# Point mutations in a minibinder designed against a Sphingobacterium phosphohistidine phosphatase

The starting design was a three-helix minibinder of 63 residues, directed against a phosphohistidine phosphatase from Sphingobacterium. Nothing was measured in the laboratory: all structures and effects on binding were computed.

Target sequence: MKRLYIIRHGKAEDPNFSKRDFDRNLVERGKQDALRIANDIVQNSTFDDNTLVVSSSANRAIETAELMCPTFNYPTDQIKQAVEIYEAHHLDILKVINEVPDHVATLLVFGHNPGLSALVSYLTDDYAELKTANAAYLEFPDNMTFAQLSGQTATLKHVFE

Starting design: SLTIEESLEFAEEIAEKLASNYGKYNKLLREFYSFKKRVLKVPDEEIKEKLVQKMMKKIRSLQ

Co-folded model of the target and the binder:
């Protein structure tokens, strides 16, 4: 089975007059939630050299990925940034996923609502509403490529909360 | 730092993008336009800032 983790960033600063949205950072609770969710994921999973991490380039998404990746034994300097995920419609996030090379067995995508929650619902016959730091774990057949991933072609296995 | 007007423009842009992408947010967008019209008439600047911050927090929680 190919594995897909769809991860909403941890809780960030409230909007304020002194900072652009793109630049808002995680709050301490958001950091702790990210670390907890990463630990929950690795209780039953390991990540190998066929793993790719892609993140929205917004600070809060990158920070979440940077906090989780050490737990996955994934080098943080190898996190791929995709600005296209920032505030994106779920079909635009899917376009980023459809570009992932066939040798990748496990993909982790960090981003934002409502696009991420809509993406989980689109790819599966389930619907989910991801809270901050939540991770949806999906699987699809080994003989299917990421380029072929589309509506109702994956299975929702678990939501880490 | 952003002014109240800049914060409202930013919030409007987000609300418009949400509604453009997902029809369930059309109600949010209509509520935002009504809010913007009312809040600009609030004479107390401290109250106005608090109301704008609350609206921004609501919109951001959806992302």
């Amino acid at each position: 089975m190919k594995r897909l983790y769809i991860i909403r960033h941890g809780k960030a600063e409230d909007p304020n007059f002194s900072k652009r949205d793109f630049d808002r950072n995680l709050v301490e609770r958001g950091k702790q939630d990210a670390l907890r969710i990463a630990n929950d994921i690795v209780q039953n999973s390991t990540f190998d050299d066929n793993t790719l991490v892609v993140s929205s380039s917004a600070n809060r998404a990158i920070e979440t990925a940077e906090l989780m990746c050490p737990t996955f034994n994934y080098p943080t300097d190898q996190i791929k940034q995709a600005v296209e995920i920032y505030e994106a419609h779920h079909l635009d996030i899917l376009k980023v996923i459809n570009e992932v090379p066939d040798h990748v067995a496990t993909l982790l995508v960090f981003g934002h609502n409502p696009g991420l929650s809509a993406l989980v619902s689109y790819l599966t016959d389930d619907y989910a509403e991801l809270k901050t730091a939540n991770a949806a774990y999906l699987e699809f057949p080994d003989n299917m490529t990421f380029a072929q991933l589309s509506g109702q072609t994956a299975t929702l296995k678990h939501v880490f909360e | 730092s952003l002014t109240i007007e800049e914060s409202l423009e930013f919030a409007e842009e987000i609300a418009e993008k949400l509604a453009s992408n997902y029809g369930k947010y059309n109600k949010l967008l209509r509520e935002f336009y009504s809010f913007k019209k009312r809040v600009l008439k609030v004479p107390d600047e401290e109250i106005k800032e608090k109301l704008v911050q609350k609206m921004m927090k609501k919109i951001r929680s959806l992302q």

The binder lay mainly across loops of the target. Its L2 and S7 rested against target F17, F10 met target D21, and K17 formed a salt bridge with target E87. Binder L18, N21, Y22 and Y25 covered a patch formed by target H89, H90, P114 and A118. The third helix ran past target D14, P15, D21 and R24, and the C-terminal residues reached target R8, E87 and N113. Each variant carried one new mutation and was compared with the template, the best design up to that point.

(1) The S1W variant was predicted to bind as strongly as the template. At the binder's N-terminus, serine only grazed target F17, and the much larger tryptophan did no more. Binder F10 lost its contact with target D21, and the mutation was not kept.

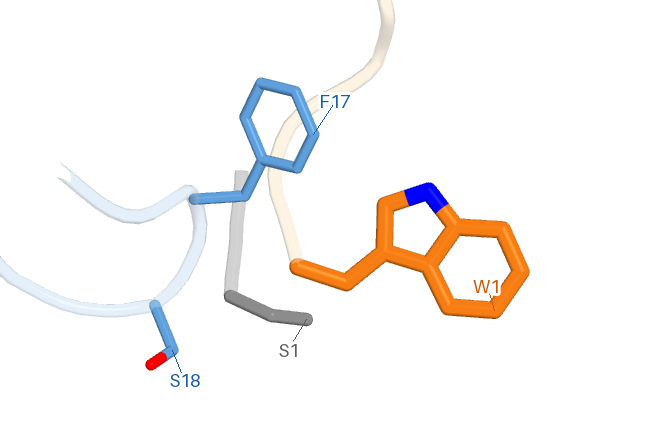
S1W beside target F17 and S18, with the old side chain in gray, the new one in orange and target residues in blue. Throughout, dashed lines are the polar contacts of just the one model drawn; the text counts only contacts that most of the models share.

(2) With S61A in the third helix, the template was matched in predicted binding. This position hydrogen-bonded to target R8 through its backbone, which alanine did too, so the serine hydroxyl appeared dispensable. The template stayed as it was.

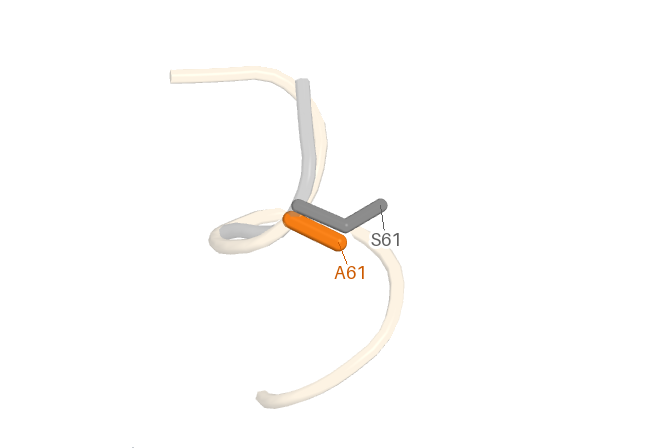
S61A, with no target residue near enough to be drawn.

(3) For the E49Q variant, modelled binding persisted essentially unchanged. Glutamate on the third helix had only brushed target F17, whereas the neutral glutamine settled against the ring. The closer contact brought no clear advantage, and glutamine was not adopted.

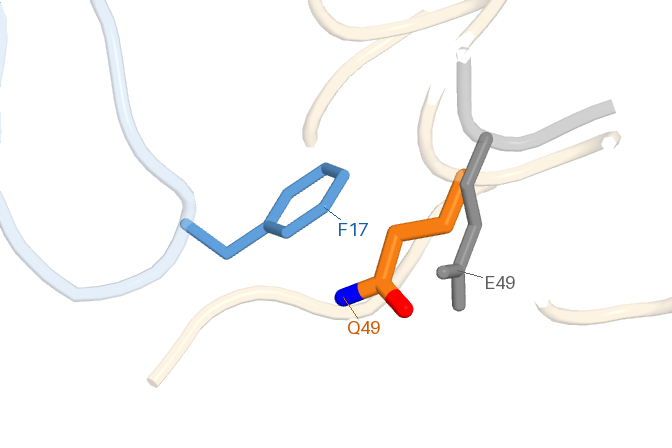
E49Q and target F17.

(4) When Y22L was introduced, predicted binding was weakened. From the loop after the first helix, tyrosine had lain against target H89, P114 and A118 and hydrogen-bonded to both the backbone and side chain of target H90. The variant could not be placed reliably, so its contacts were unknown. Leucine lacks both the aromatic ring and the hydroxyl, and either loss might have mattered. Y22 was retained.

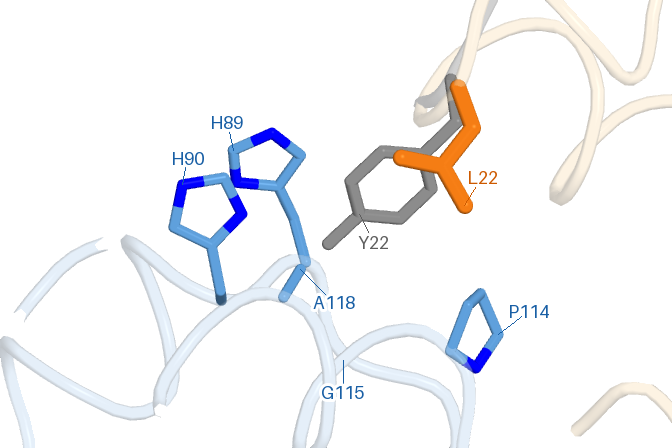
Y22L laid onto the template's pose, with target H89, H90, P114, G115 and A118.

(5) The binder was modified through N21Q, and its computed affinity fell. Asparagine at the end of the first helix had rested on target H89, but the variant's position on the target was uncertain. Since glutamine carries the same amide one methylene farther out, the site may have had little tolerance for extra length. The mutation was discarded.

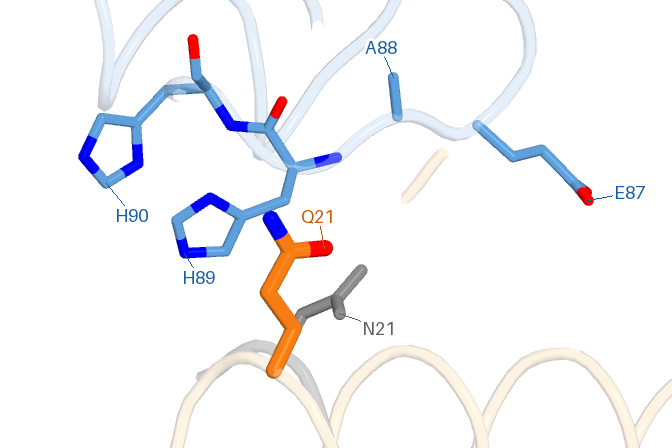
N21Q superimposed on the template's pose, with target E87, A88, H89 and H90.

(6) With E49K, predicted binding went up. Lysine lay against target F17, which glutamate had scarcely reached. Elsewhere, binder Q53 gained a hydrogen bond to the backbone of target P15, and binder F10 left target D21. Glutamine had also reached F17 without benefit, so contact alone was an unlikely explanation; a positive charge near the aromatic ring, or the new Q53 bond, may have made the difference. This variant became the template.

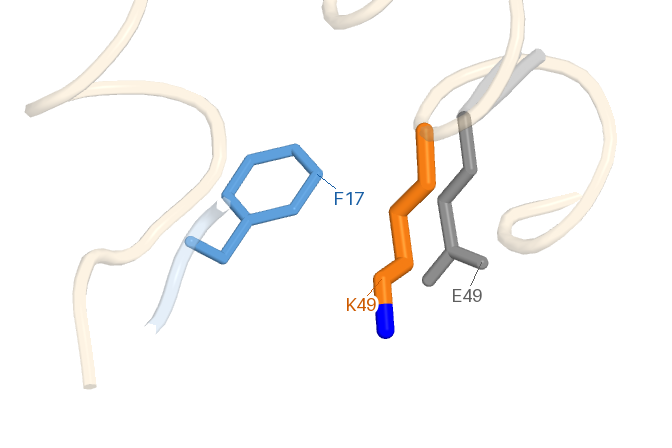
E49K and target F17.

(7) The Q63Y variant was predicted to bind far less strongly than the template. The binder's terminal glutamine had hydrogen-bonded to target E87, while its backbone bonded to target R8 and H9 and to the backbone of target N113. No dependable arrangement emerged for the variant. A bulky, rigid ring plausibly could not be accommodated within this polar network, and Q63 was kept.

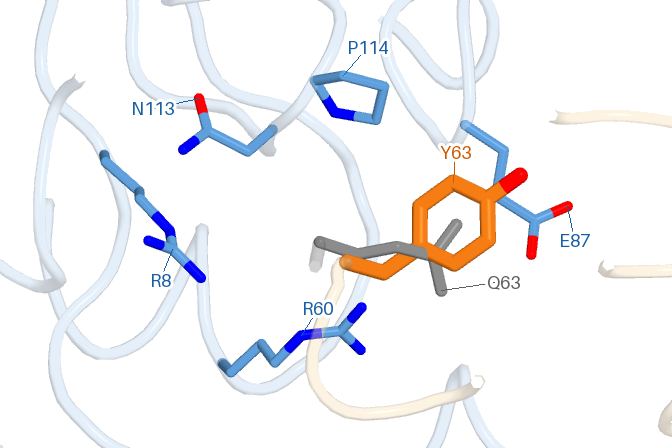
Q63Y with target R8, R60, E87, N113 and P114.

(8) Against N21K, the template remained the better predicted binder. Lysine exchanged asparagine's contact with target H89 for a hydrogen bond to the backbone of target E87, and the whole binder shifted. Its L2, E6 and F10 found new contacts along target P15 to F17, but the L2 backbone bond and S7 contact with F17 were lost, as was a bond from binder K17 to the E87 backbone. Like N21Q, this suggested that longer side chains fitted poorly here.

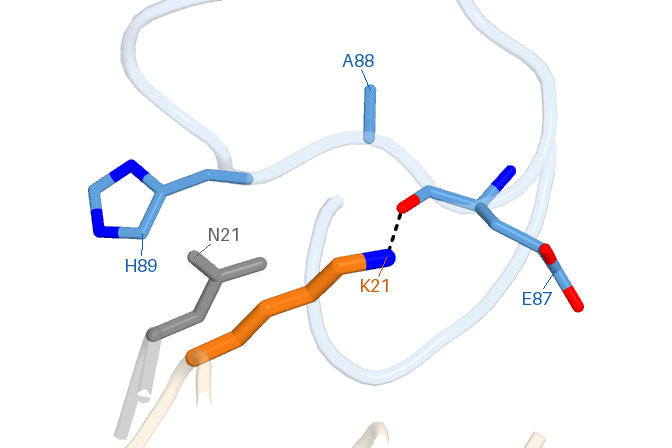
N21K with target E87, A88 and H89.

(9) For the F10E variant, modelled binding improved. Phenylalanine on the first helix had no consistent partner in the template, whereas glutamate lay against target R20 and D21 and hydrogen-bonded to the D21 backbone. A hydrogen-bond acceptor probably suited this polar loop better than a hydrophobic ring. Binder L2 also gained contacts with target K19 and R20, although the bonds from binder K17 to target E87 and from binder S61 to target R8 were lost. F10E was carried forward with E49K.

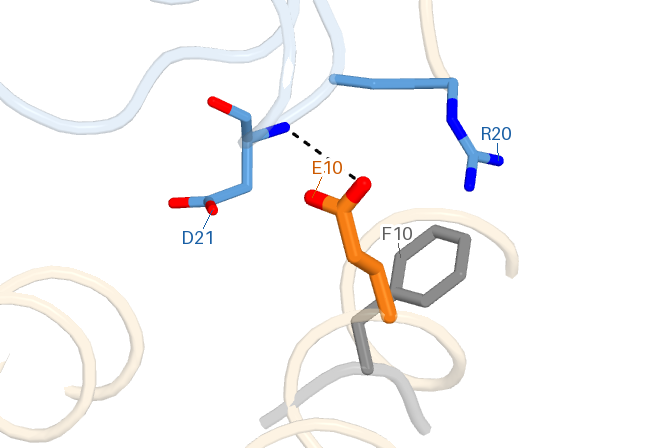
F10E with target R20 and D21.

(10) When R60Y was introduced into the third helix, predicted binding was greatly improved. The binder's arginine had contacted target P15 and formed a salt bridge with target D21, but it also lay close to the positive charge of target R24. Tyrosine rested against all three. Replacing that repulsion with a neutral aromatic surface apparently outweighed the lost salt bridge. In addition, binder Y22 reached target G115, binder S61 regained its bond to target R8, and binder Q63 bonded to target D21. The variant became the template.

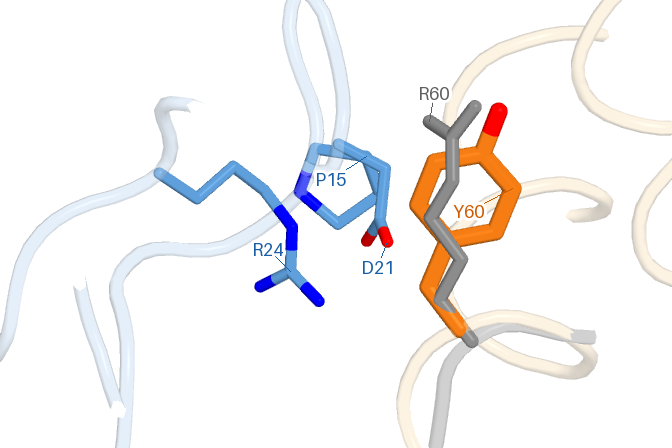
Binder R60Y with target P15, D21 and R24.

(11) The E10W mutation lowered the binder's computed affinity. Tryptophan still lay against target R20, but gave up the contact with target D21 and the hydrogen bond to its backbone. A large ring seemed a poor substitute for that polar interaction, and glutamate stayed.

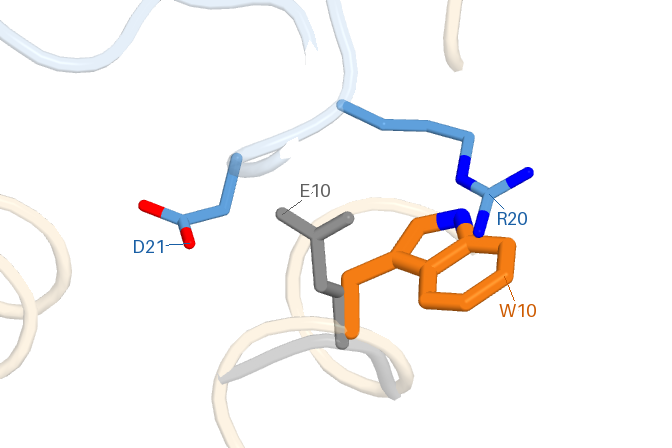
E10W with target R20 and D21.

(12) With I14Y in the first helix, predicted binding went down. Isoleucine had contacted target D21, whereas tyrosine met target E87. Several contacts appeared, including a salt bridge from binder E10 to target R20, but binder N21 lost its bond to the E87 backbone, and binder Y22 and Y60 parted from target G115 and R24, respectively. The larger residue may have unsettled the surrounding interface, and it was not kept.

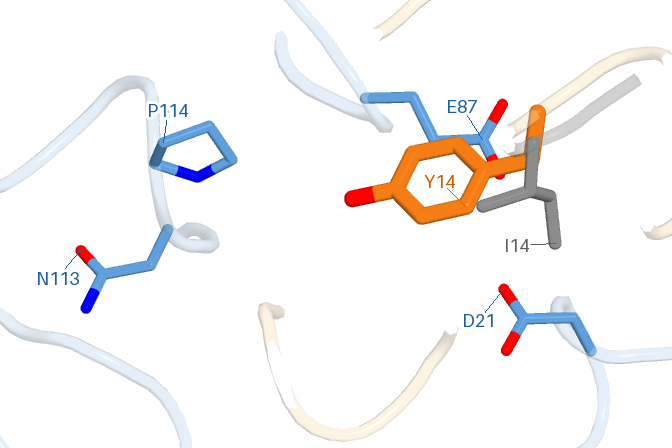
I14Y with target D21, E87, N113 and P114.

(13) The S61Q variant was expected to bind about as strongly as the template. The backbone hydrogen bond to target R8 survived, as it had with alanine, again implying that this side chain mattered little. Serine remained in place.

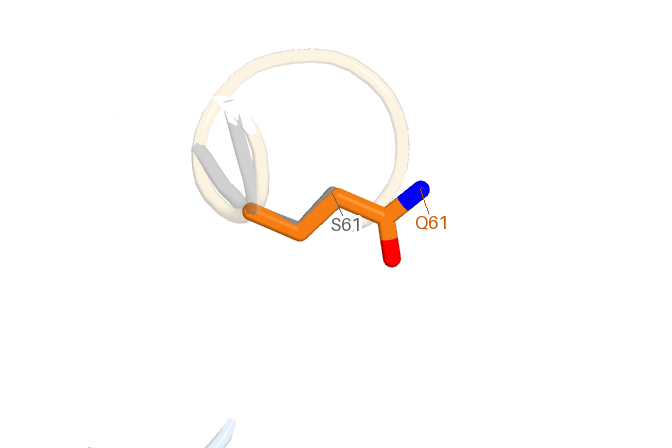
S61Q, with no target residue close enough to appear.

(14) Against Y25I, the template was by far the better predicted binder. Tyrosine on the second helix had lain against target P114, which the shorter, branched isoleucine hardly reached. Binder Y22 also lost its packing against target H90, while binder Q63 gained a hydrogen bond to target R60. Aromatic rings pair well with proline, and Y25 may have both covered P114 and supported Y22.

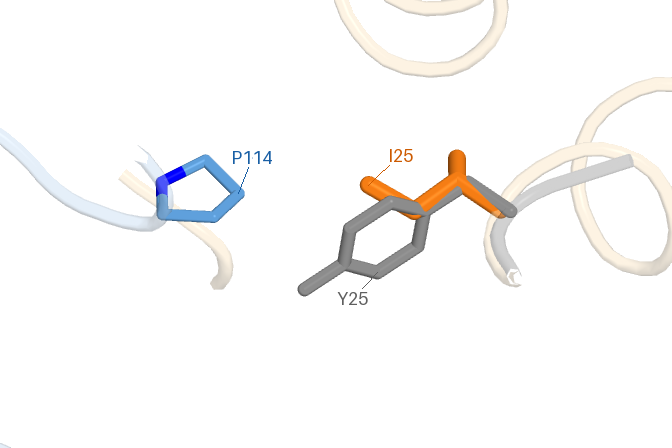
Y25I and target P114.

(15) For the L2Y variant, modelled binding was about the same. Both residues made a backbone-to-backbone hydrogen bond with target F17 and contacted target R20, and tyrosine also spread over target F17, S18 and K19. The contacts did not explain why this wider coverage brought no gain. Leucine was retained.

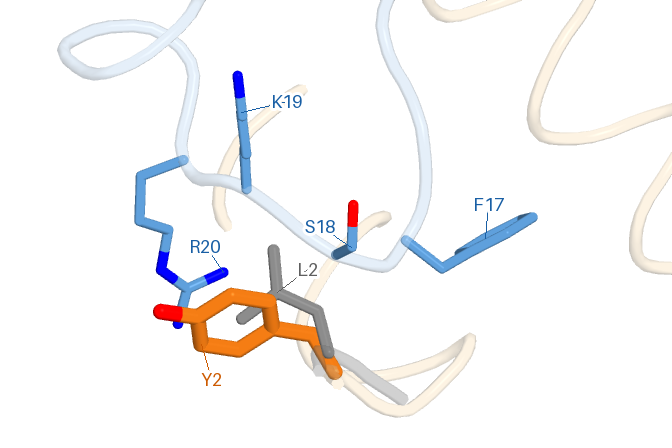
L2Y with target F17, S18, K19 and R20.

(16) When L62I was introduced, predicted binding was left essentially unchanged. Near the end of the third helix, both isomers only skirted target R8, N113 and P114, so moving the branch point presumably altered little at the interface. The mutation was not carried forward.

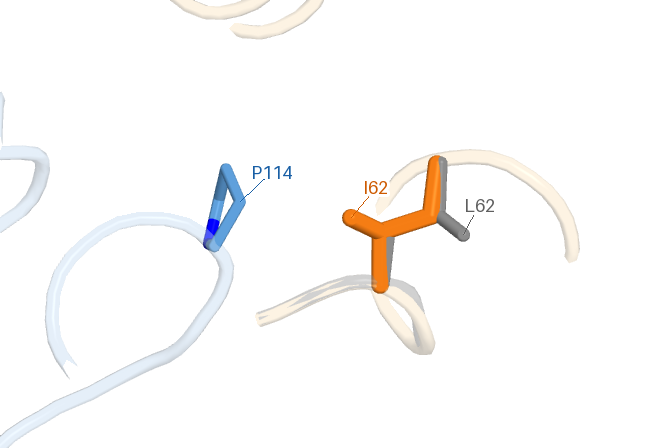
L62I and target P114.

(17) The first helix was modified through L18N, and computed affinity fell. Leucine had sat against target P114, whereas asparagine made only marginal contact. The proline ring probably needed a nonpolar partner, and a new hydrogen bond from binder S1 to the backbone of target F17 did not compensate. L18 was kept.

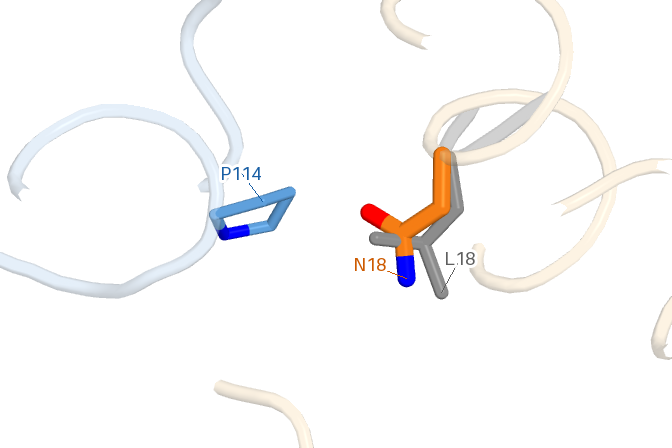
L18N and target P114.

(18) With S1T, predicted binding stayed level. Threonine, like serine, made only glancing contact with target F17 and S18. Together with S1W, this suggested that the first side chain contributed little, and the template was unchanged.

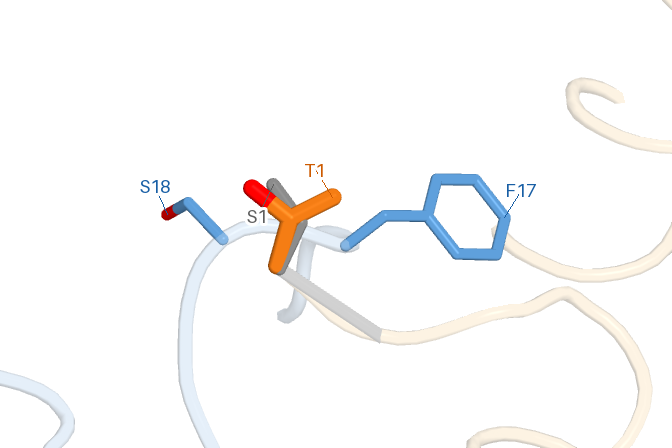
S1T with target F17 and S18.

(19) The E10V variant was predicted to bind less strongly than the template and was set aside. Valine preserved the contact with target R20 but neither touched target D21 nor bonded to its backbone. Phenylalanine, tryptophan and valine had all fared worse than glutamate, which pointed to its polar chemistry more than its size.

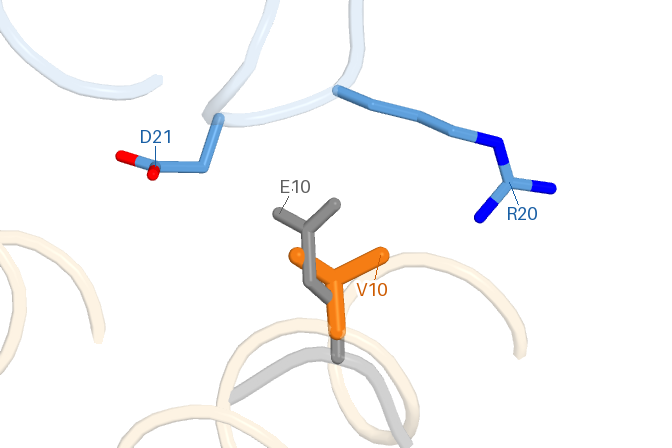
E10V with target R20 and D21.

The best design overall was variant 10, which combined E49K, F10E and R60Y. It was predicted to bind far better than the starting design, and its interface was modelled with confidence.

Final design: SLTIEESLEEAEEIAEKLASNYGKYNKLLREFYSFKKRVLKVPDEEIKKKLVQKMMKKIYSLQ

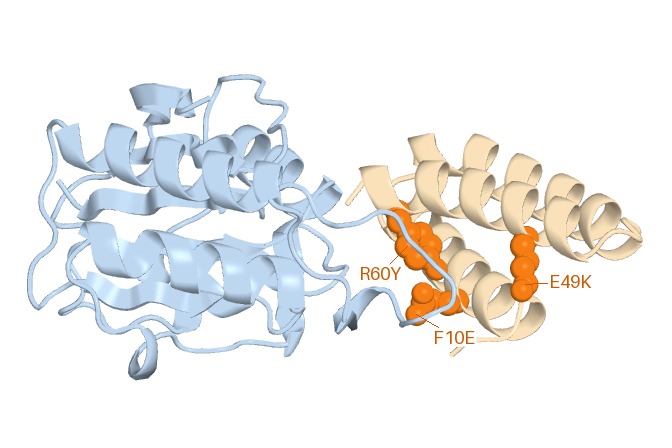
The final complex, with the target in pale blue, the binder in pale orange and the side chains introduced by F10E, E49K and R60Y as orange spheres.

The predictions favored a binder that engaged three regions of this target. Along the target loop from D14 to R24, they favored glutamate at binder position 10 to bond with the D21 backbone, isoleucine at 14 against D21, lysine at 49 against F17, and a neutral aromatic residue at 60 across P15, D21 and R24. Around target H89, H90 and P114, they favored nonpolar leucine at binder position 18, short asparagine at 21, and tyrosines at 22 and 25. Near target R8, H9 and N113, they favored a terminal glutamine at binder position 63, held by hydrogen bonds.

The side chains at binder positions 1, 2, 61 and 62 tolerated the mutations tried without predicted gain. The predictions argued against hydrophobic residues at 10, a bulky ring at 14, a small polar residue at 18, longer side chains at 21 and loss of tyrosine at 22. They argued most strongly against giving up the ring at 25, adding one at 63, or leaving an arginine at 60 beside target R24.